# Designing a minibinder against a Microbacterium immunity protein

This site asks a binder to solve two chemical problems at once. An exposed strand offers backbone groups that need hydrogen-bond partners, while the helix beside it mixes hydrophobic side chains with charged ones that are costly to bury. The target is an Immunity protein 35 domain-containing protein from an unclassified Microbacterium, possibly just one domain of it, and the binder has 71 residues.

Target sequence: MHMHEHRLDTPALDLAKEVASSLRRYFGDRVTALAISNVIDDRNHVEFSVLFEAYSFFPVIFNYDRGFFGFGIVYGDRAVGVEPLGGHWASFGEFGRVLEQLDEELRLRIPDKYLDAKGWVGRSGH

Starting binder: QKSSFSKKDLKNILKTFKELIKNGIEGVKDVTVPLNPAGADDDDEDNKIWVTVSLKLFLRLVIFAIEELRQ

The predicted pose of the binder on its target:
């Protein structure tokens, strides 16, 4: 019988796992401690967060809600938002471009000696 | 397409379920389970991610894992 015996409809988890994979592919060994949380997994409402540690130092949060996303950098007990479009969320179609902007901002906040010691020099020359 | 959950993911879901039952389910709101990112190989410990979902969603994952591993 070919009934729908393996139906599992988790678009939020599916997308969250894809975002985590993309972060790992972009950052390589510069990203660790990936965690997915705040999952709303509904056909009409997809929402989740991905936390990760960038460059062995910055806790970063990715928030997704119904096609839009934003990044935040957590420093100590405070969060400092990365707002690539004037403080608004970006459309998910722009994920790759915004990710490059995040990386540029992170690198500005990392001492050169740490980048040199880890071999994490110049992923995006601009 | 088929499933974003690897066989290792499914086993981790069931292992987490056994621990949850053993420790008691009353008052539990969220469950944390280790899973792989999309497209990752099962053997890479550095690729696992910690996923926290509501108990309700977690139980859906358990049912799915039981059905997938039954074949």
């Amino acid at each position: 019988m070919h009934m729908h015996e393996h139906r599992l409809d988790t678009p939020a988890l599916d997308l969250a796992k894809e975002v985590a994979s993309s972060l790992r592919r972009y950052f390589g060994d510069r990203v660790t401690a990936l965690a997915i949380s705040n999952v709303i997994d509904d056909r009409n409402h997809v929402e989740f967060s991905v936390l990760f540690e960038a460059y062995s130092f910055f806790p970063v949060i990715f928030n997704y809600d119904r096609g839009f996303f934003g990044f935040g950098i957590v420093y100590g007990d405070r969060a400092v938002g990365v707002e690539p479009l004037g403080g608004h969320w970006a459309s998910f179609g722009e994920f790759g471009r915004v990710l490059e902007q995040l990386d540029e901002e992170l690198r500005l906040r990392i001492p050169d000696k740490y980048l040199d010691a880890k071999g994490w020099v110049g992923r995006s020359g601009h | 397409q088929k499933s974003s959950f690897s066989k290792k993911d499914l086993k981790n879901i069931l292992k987490t379920f056994k621990e949850l039952i053993k420790n008691g389910i009353e008052g539990v709101k969220d469950v944390t389970v280790p899973l792989n990112p999309a497209g990752a190989d099962d053997d890479d410990e550095d690729n696992k991610i910690w996923v926290t979902v509501s108990l309700k969603l977690f139980l859906r994952l358990v049912i799915f894992a039981i059905e997938e591993l039954r074949q």

All structures and outcomes here are computed, not measured, with each effect coming from a comparison of predicted interfaces.

At the start, the binder's second strand pairs with target Leu34 and Ile36. Its loops reach the target helix at Lys17, Ser21 and Arg24, and its second helix lies against target Leu13. Every mutation is in the binder, and each candidate is compared with the baseline, the best design up to that point.

## Glutamate 67 to lysine

This mutation yields a binder predicted to grip the target more firmly, and it becomes the baseline. Glu67, in the binder's second helix, only grazes target His6, and lysine finds no steady partner. Elsewhere, binder Phe5, Leu57 and Leu61 gain packing on target Lys17, Val39 and Thr10, respectively. The charge reversal may suit the acidic residues nearby on the target, though no direct contact shows this.

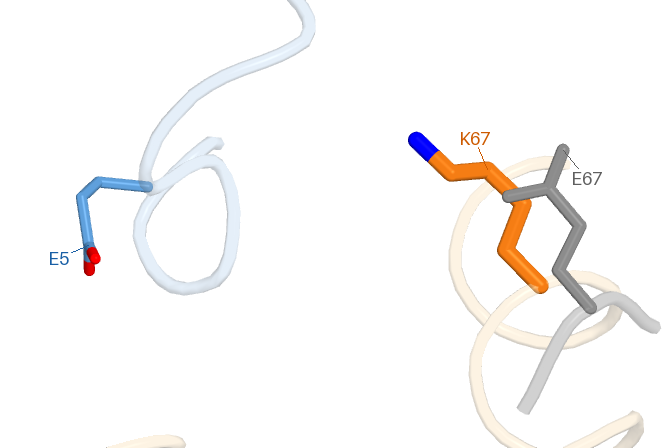
Glutamate 67 to lysine near target Glu5, with the old side chain gray, the new one orange and target residues blue. Each close-up shows one of several predicted models, with close polar atoms joined by dashes; the discussion ignores those that don't recur across predictions.

## Proline 37 to leucine, isoleucine 49 to valine, leucine 57 to isoleucine

Together these are predicted to strengthen binding, and all three are carried forward. In the binder's loop, Pro37 rests only on target Ser21, whereas leucine also reaches Ala20, Arg24 and Leu34, spanning helix and strand edge. Binder Val49 gives up target Ala20 but keeps Leu34, Ala35 and Ile36, and binder position 57 stays on target Val39. Leucine's wider reach is a plausible cause, but no mutation is tested alone.

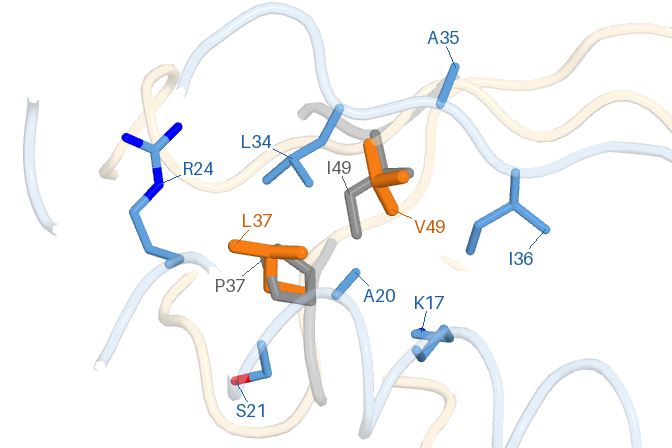
Isoleucine 49 to valine and proline 37 to leucine, with target Ala20, Ser21, Arg24, Leu34 and Ile36.

## Glutamine 1 to glutamate, phenylalanine 5 to isoleucine, valine 49 to leucine

The predicted call is reduced binding, so the baseline stays. The binder shifts on the target, and its residue 5 leaves target Leu13 for His6 and Leu8. On the binder's strand, Leu49 trades target Ala35 for Lys17 and Ala20, perhaps crowding binder Leu37, which loses target Ser21. Neither residue at binder position 1 holds a contact.

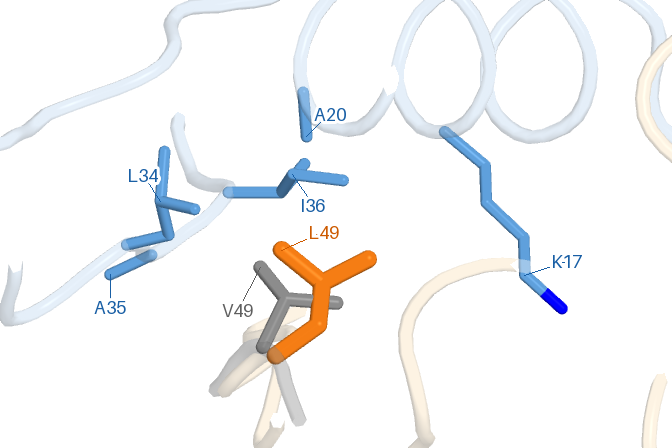
Valine 49 to leucine, with target Lys17, Ala20, Leu34, Ala35 and Ile36.

## Lysine 2 to arginine, leucine 37 to phenylalanine, tryptophan 50 to histidine

The modelled interaction loses strength against the baseline, and the candidate is dropped. Binder Phe37 keeps target Ala20 and adds Lys17, but abandons Ser21, Arg24 and Leu34, while the flanking binder residues lose backbone hydrogen bonds. A flat ring may fit this spot less well than leucine does. Binder His50 preserves the strand pairing, and Arg2 has no lasting contact.

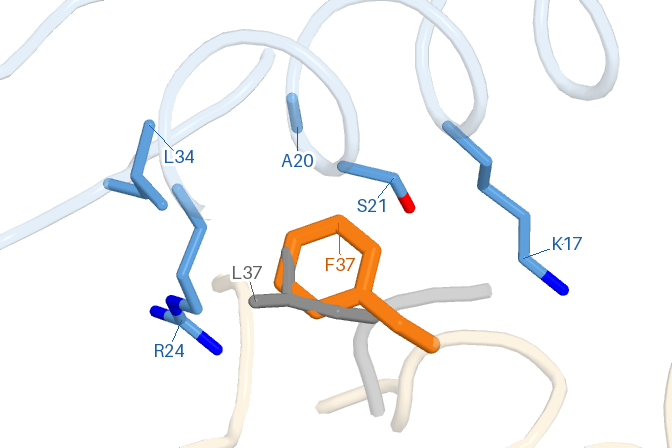
Leucine 37 to phenylalanine, with target Lys17, Ala20, Ser21, Arg24 and Leu34.

## Valine 51 to phenylalanine, isoleucine 57 to leucine, arginine 60 to lysine

The computed verdict is a loss, and none is kept. On the binder's strand, Phe51 reaches beyond target Ile36 to Leu13 and Lys17. In the binder's second helix, residue 57 moves from target Val39 to Leu13, and residue 60 swaps its hydrogen bond from the backbone of target Asp41 to that of Asp9. Binder Leu37 also loses target Ser21 and Leu34, so the added bulk may disturb existing packing.

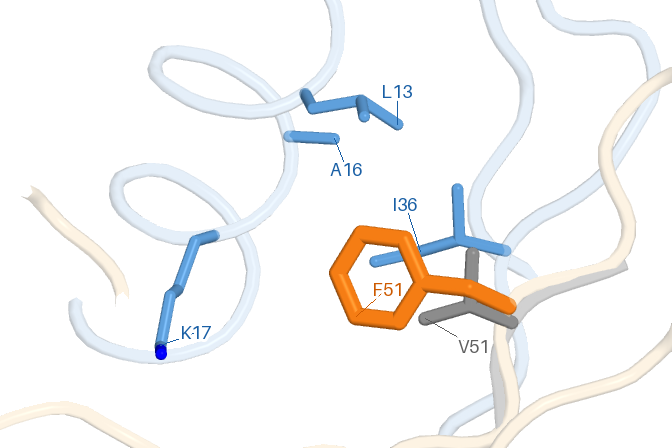
Valine 51 to phenylalanine, with target Leu13, Ala16, Lys17 and Ile36.

## Alanine 38 to glutamate, arginine 60 to glutamine, lysine 67 to asparagine

These yield a binder expected to hold less firmly, leaving the baseline in place. Binder Glu38 keeps its backbone hydrogen bond to target Ser21, but Gln60 loses the bond to target Asp41, and Asn67 loses a faint touch on target Asp9. All three make the binder more negative, which may be unwelcome beside the target's carboxylates.

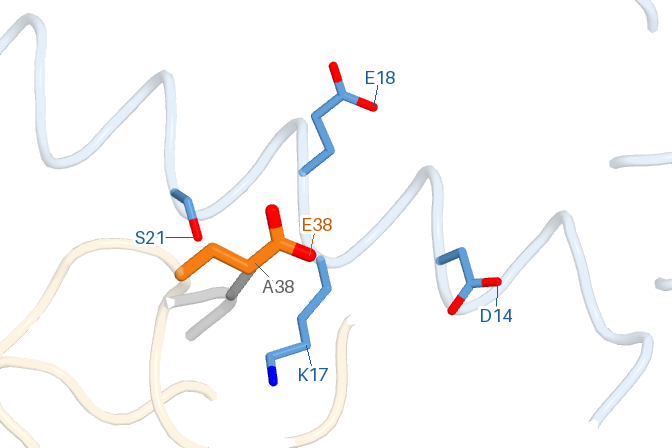
Alanine 38 to glutamate, with target Asp14, Lys17, Glu18 and Ser21.

## Valine 53 to proline, arginine 60 to tyrosine, phenylalanine 64 to glutamine

This set is predicted to weaken binding sharply and is discarded. No reliable bound arrangement emerges. In the baseline, binder Val53 packs on target Leu13 and Val39, Arg60 bonds to target Asp41, and Phe64 rests on target Asp9. Proline lacks an amide hydrogen and may distort the pairing strand, although the other mutations could contribute.

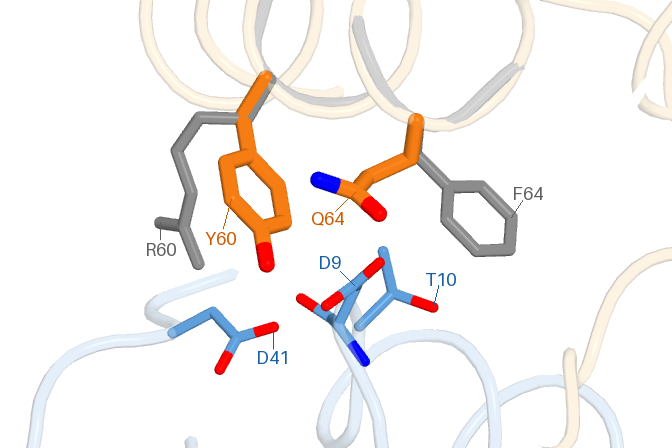
Arginine 60 to tyrosine and phenylalanine 64 to glutamine, laid onto the baseline's pose, with target Asp9, Thr10 and Asp41.

## Phenylalanine 5 to leucine, lysine 15 to serine, valine 49 to isoleucine

The prediction is reduced binding, and the baseline holds. Binder Leu5 lets go of target Leu13 and merely brushes Lys17. Binder Ile49 touches the same target residues as valine, and position 15, in the binder's first helix, stays out of contact. Target Leu13 loses binder Val53 but gains Leu35 and Val51, so the contacts offer no clear explanation.

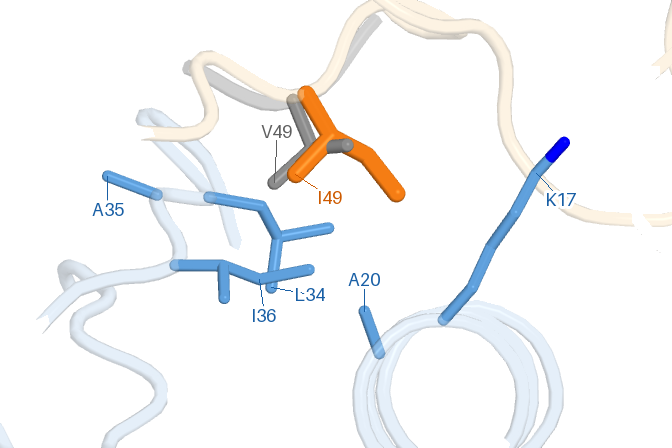
Valine 49 to isoleucine, with target Leu34, Ala35 and Ile36.

## Phenylalanine 5 to leucine, alanine 38 to proline, isoleucine 57 to leucine

The predicted interaction keeps about the strength of the baseline, which is retained. Binder Leu5 moves from target Leu13 to Leu8, Pro38 replaces a hydrogen bond to target Ser21 with packing, and Leu57 loosens from target Val39. New contacts from binder Arg60 to target Asp9 and from binder Phe64 to target Leu8 may compensate. Leucine at binder position 5 is thus not always accompanied by a loss.

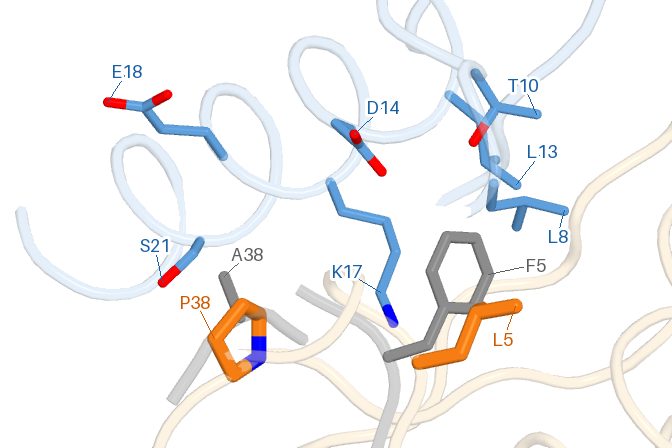
Phenylalanine 5 to leucine and alanine 38 to proline, with target Leu8, Leu13, Lys17 and Ser21.

## Leucine 37 to alanine, asparagine 47 to serine, valine 53 to proline

The computed verdict is a large loss, with no dependable placement of the binder, and the set is dropped. Alanine is probably too short to replace binder Leu37 between the target's helix and strand, while binder Asn47 has only a marginal contact with target Arg24 to lose. This second collapse with proline at binder position 53 casts suspicion on it without isolating it.

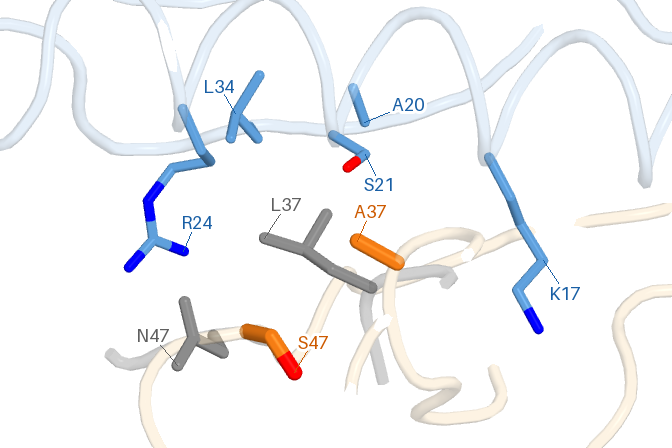
Leucine 37 to alanine and asparagine 47 to serine, with target Ala20, Ser21, Arg24 and Leu34.

## Aspartate 46 to glycine, valine 51 to alanine, lysine 56 to methionine

These yield a far weaker predicted grip and no trustworthy complex, so the baseline stays. Alanine trims the side chain with which binder Val51 covers target Ile36. Glycine may loosen the binder loop whose backbone bonds to target Arg24. Binder Lys56 has no steady contact to lose, though blame cannot be assigned to any one mutation.

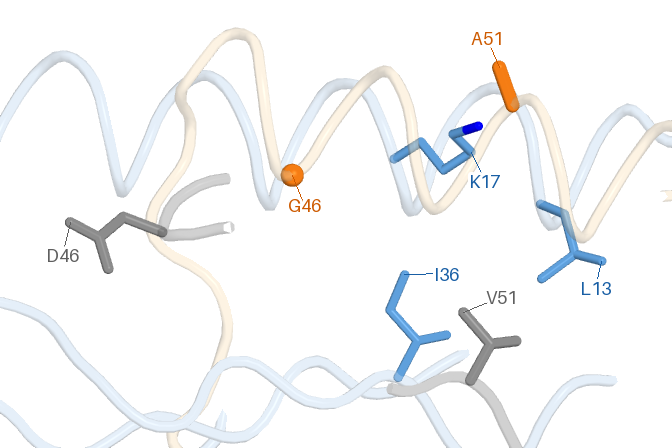
Valine 51 to alanine and aspartate 46 to glycine, laid onto the baseline's pose, with target Leu13, Lys17 and Ile36.

## Phenylalanine 5 to histidine, alanine 38 to valine, tryptophan 50 to threonine

This combination is predicted to strengthen binding and becomes the baseline. Binder His5 keeps a ring on target Leu13 while adding packing and a hydrogen bond to Lys17. Binder Val38 retains the backbone bond to target Ser21 and now packs on Lys17, Glu18 and Ser21. Binder Thr50, a good strand former, preserves the pairing and adds target Ala35. Each adds contact, so the credit cannot be divided.

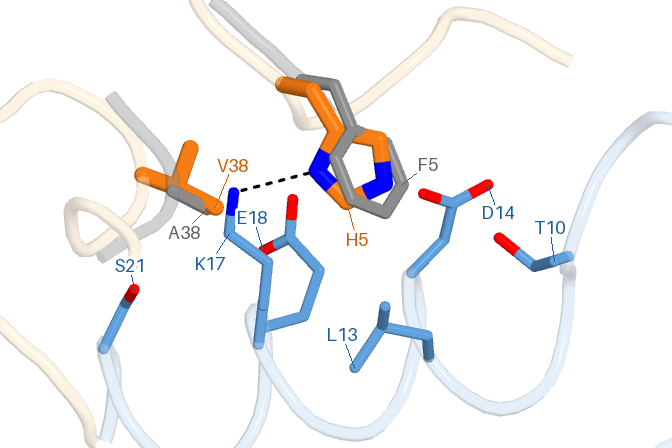
Phenylalanine 5 to histidine and alanine 38 to valine, with target Leu13, Lys17, Glu18 and Ser21.

## Valine 62 to alanine

The predicted call is essentially no change, and valine stays. Neither side chain at this position in the binder's second helix engages the target, which is consistent with the result.

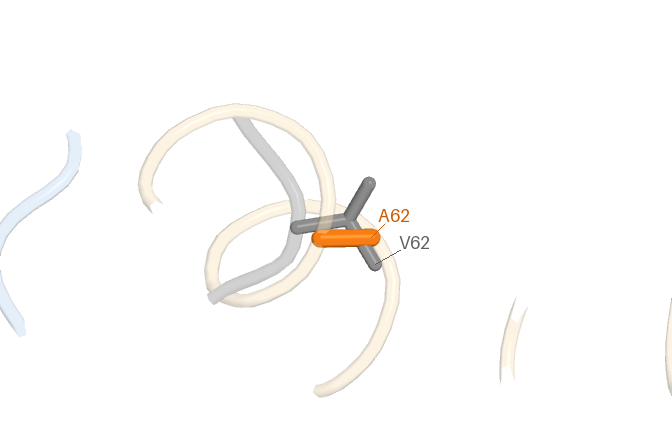
Valine 62 to alanine, with no target residue close enough to draw.

## Serine 3 to glutamate, valine 51 to threonine, phenylalanine 64 to methionine

The modelled interaction loses much of its strength, and the candidate is set aside. Binder Thr51 keeps target Ile36 but loses Leu13, which binder His5 also releases. Threonine resembles valine in shape, so the cost may come from placing a hydroxyl on a hydrophobic patch. Binder positions 3 and 64 have only glancing contacts beforehand, though Glu3 could be repelled by target Asp14.

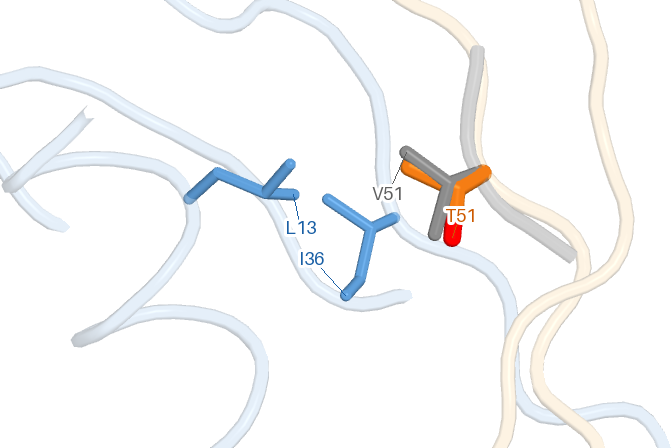
Valine 51 to threonine, with target Leu13 and Ile36.

## Leucine 37 to glutamine, valine 38 to alanine, lysine 67 to tyrosine

The computed verdict is a loss, and the baseline remains. Binder Gln37 still lies along the target helix but misses Leu34, perhaps because an amide suits that hydrophobic neighbor poorly. Binder Ala38 gains a backbone bond to target Lys17 but stops packing on Ser21. Tyr67 makes no lasting contact and removes the positive charge favored earlier.

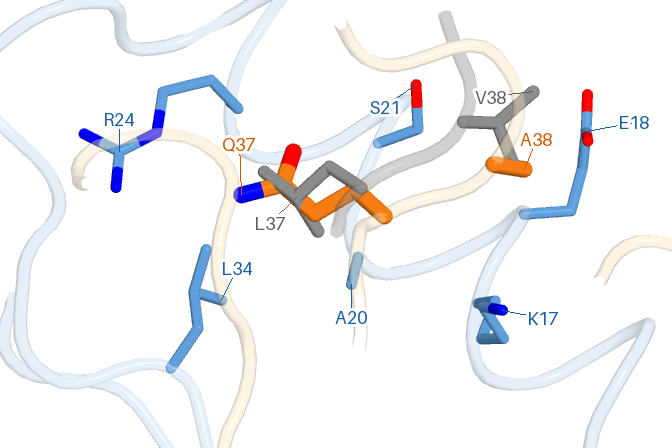
Leucine 37 to glutamine and valine 38 to alanine, with target Lys17, Ala20, Ser21, Arg24 and Leu34.

## Glutamine 1 to serine, alanine 40 to lysine, aspartate 46 to glutamate

These loop mutations yield a binder predicted to grip more firmly, and they are carried forward. Binder Asp46 only skims target Arg24, whereas Glu46 makes a backbone hydrogen bond to it, as binder Asn47 loses its own bond there. Binder positions 1 and 40 remain out of contact. This exchange of bonds does not clearly account for the gain.

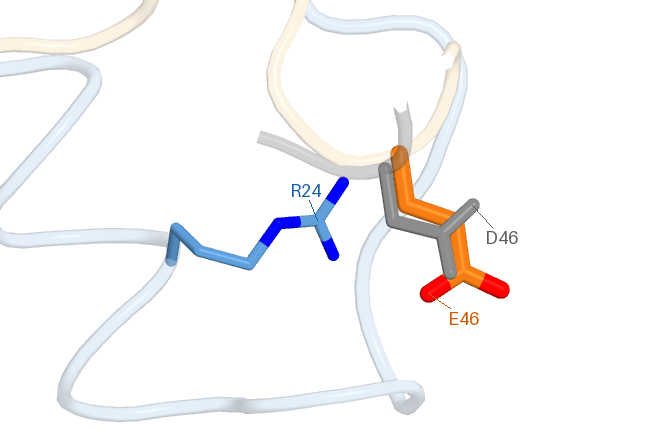
Aspartate 46 to glutamate, with target Arg24.

## The final design

That candidate is the best overall, with a confidently modelled interface and predicted binding far better than the start's.

Final binder: SKSSHSKKDLKNILKTFKELIKNGIEGVKDVTVPLNLVGKDDDDEENKVTVTVSLKIFLRLVIFAIKELRQ

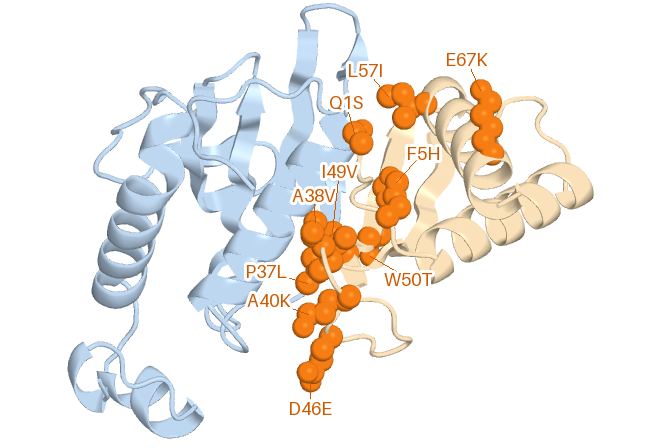
The whole final complex, with the target pale blue, the binder pale orange and side chains that differ from the start as orange spheres.

## What this target wants

The predictions favor a binder strand, positions 49 to 53, paired with target Leu34 and Ile36. Valines at 49, 51 and 53 cover the target from Leu34 to Val39, with Val51 also reaching Leu13. The strand pairing tolerates several side chains at binder position 50, where threonine adds packing on target Ala35.

Along the target helix, they favor binder Leu37 bridging to Leu34, a compact hydrophobic residue at binder 38, and a polar ring at binder 5 that serves both Leu13 and Lys17. Binder Ser4, Asp9 and Glu46 supply polar contacts to target Asp14, Lys17 and Arg24, respectively. In the binder's second helix, Ile57 and Leu61 cover target Val39 and Leu13, Arg60 forms a salt bridge with target Asp41, and lysine is preferred to glutamate at 67.

The candidates predicted to fare worse suggest avoiding proline at binder 53, a smaller, polar or aromatic residue at 37 or 51, and the loss of Arg60. These mutations all arrive in groups, so each warning remains an inference.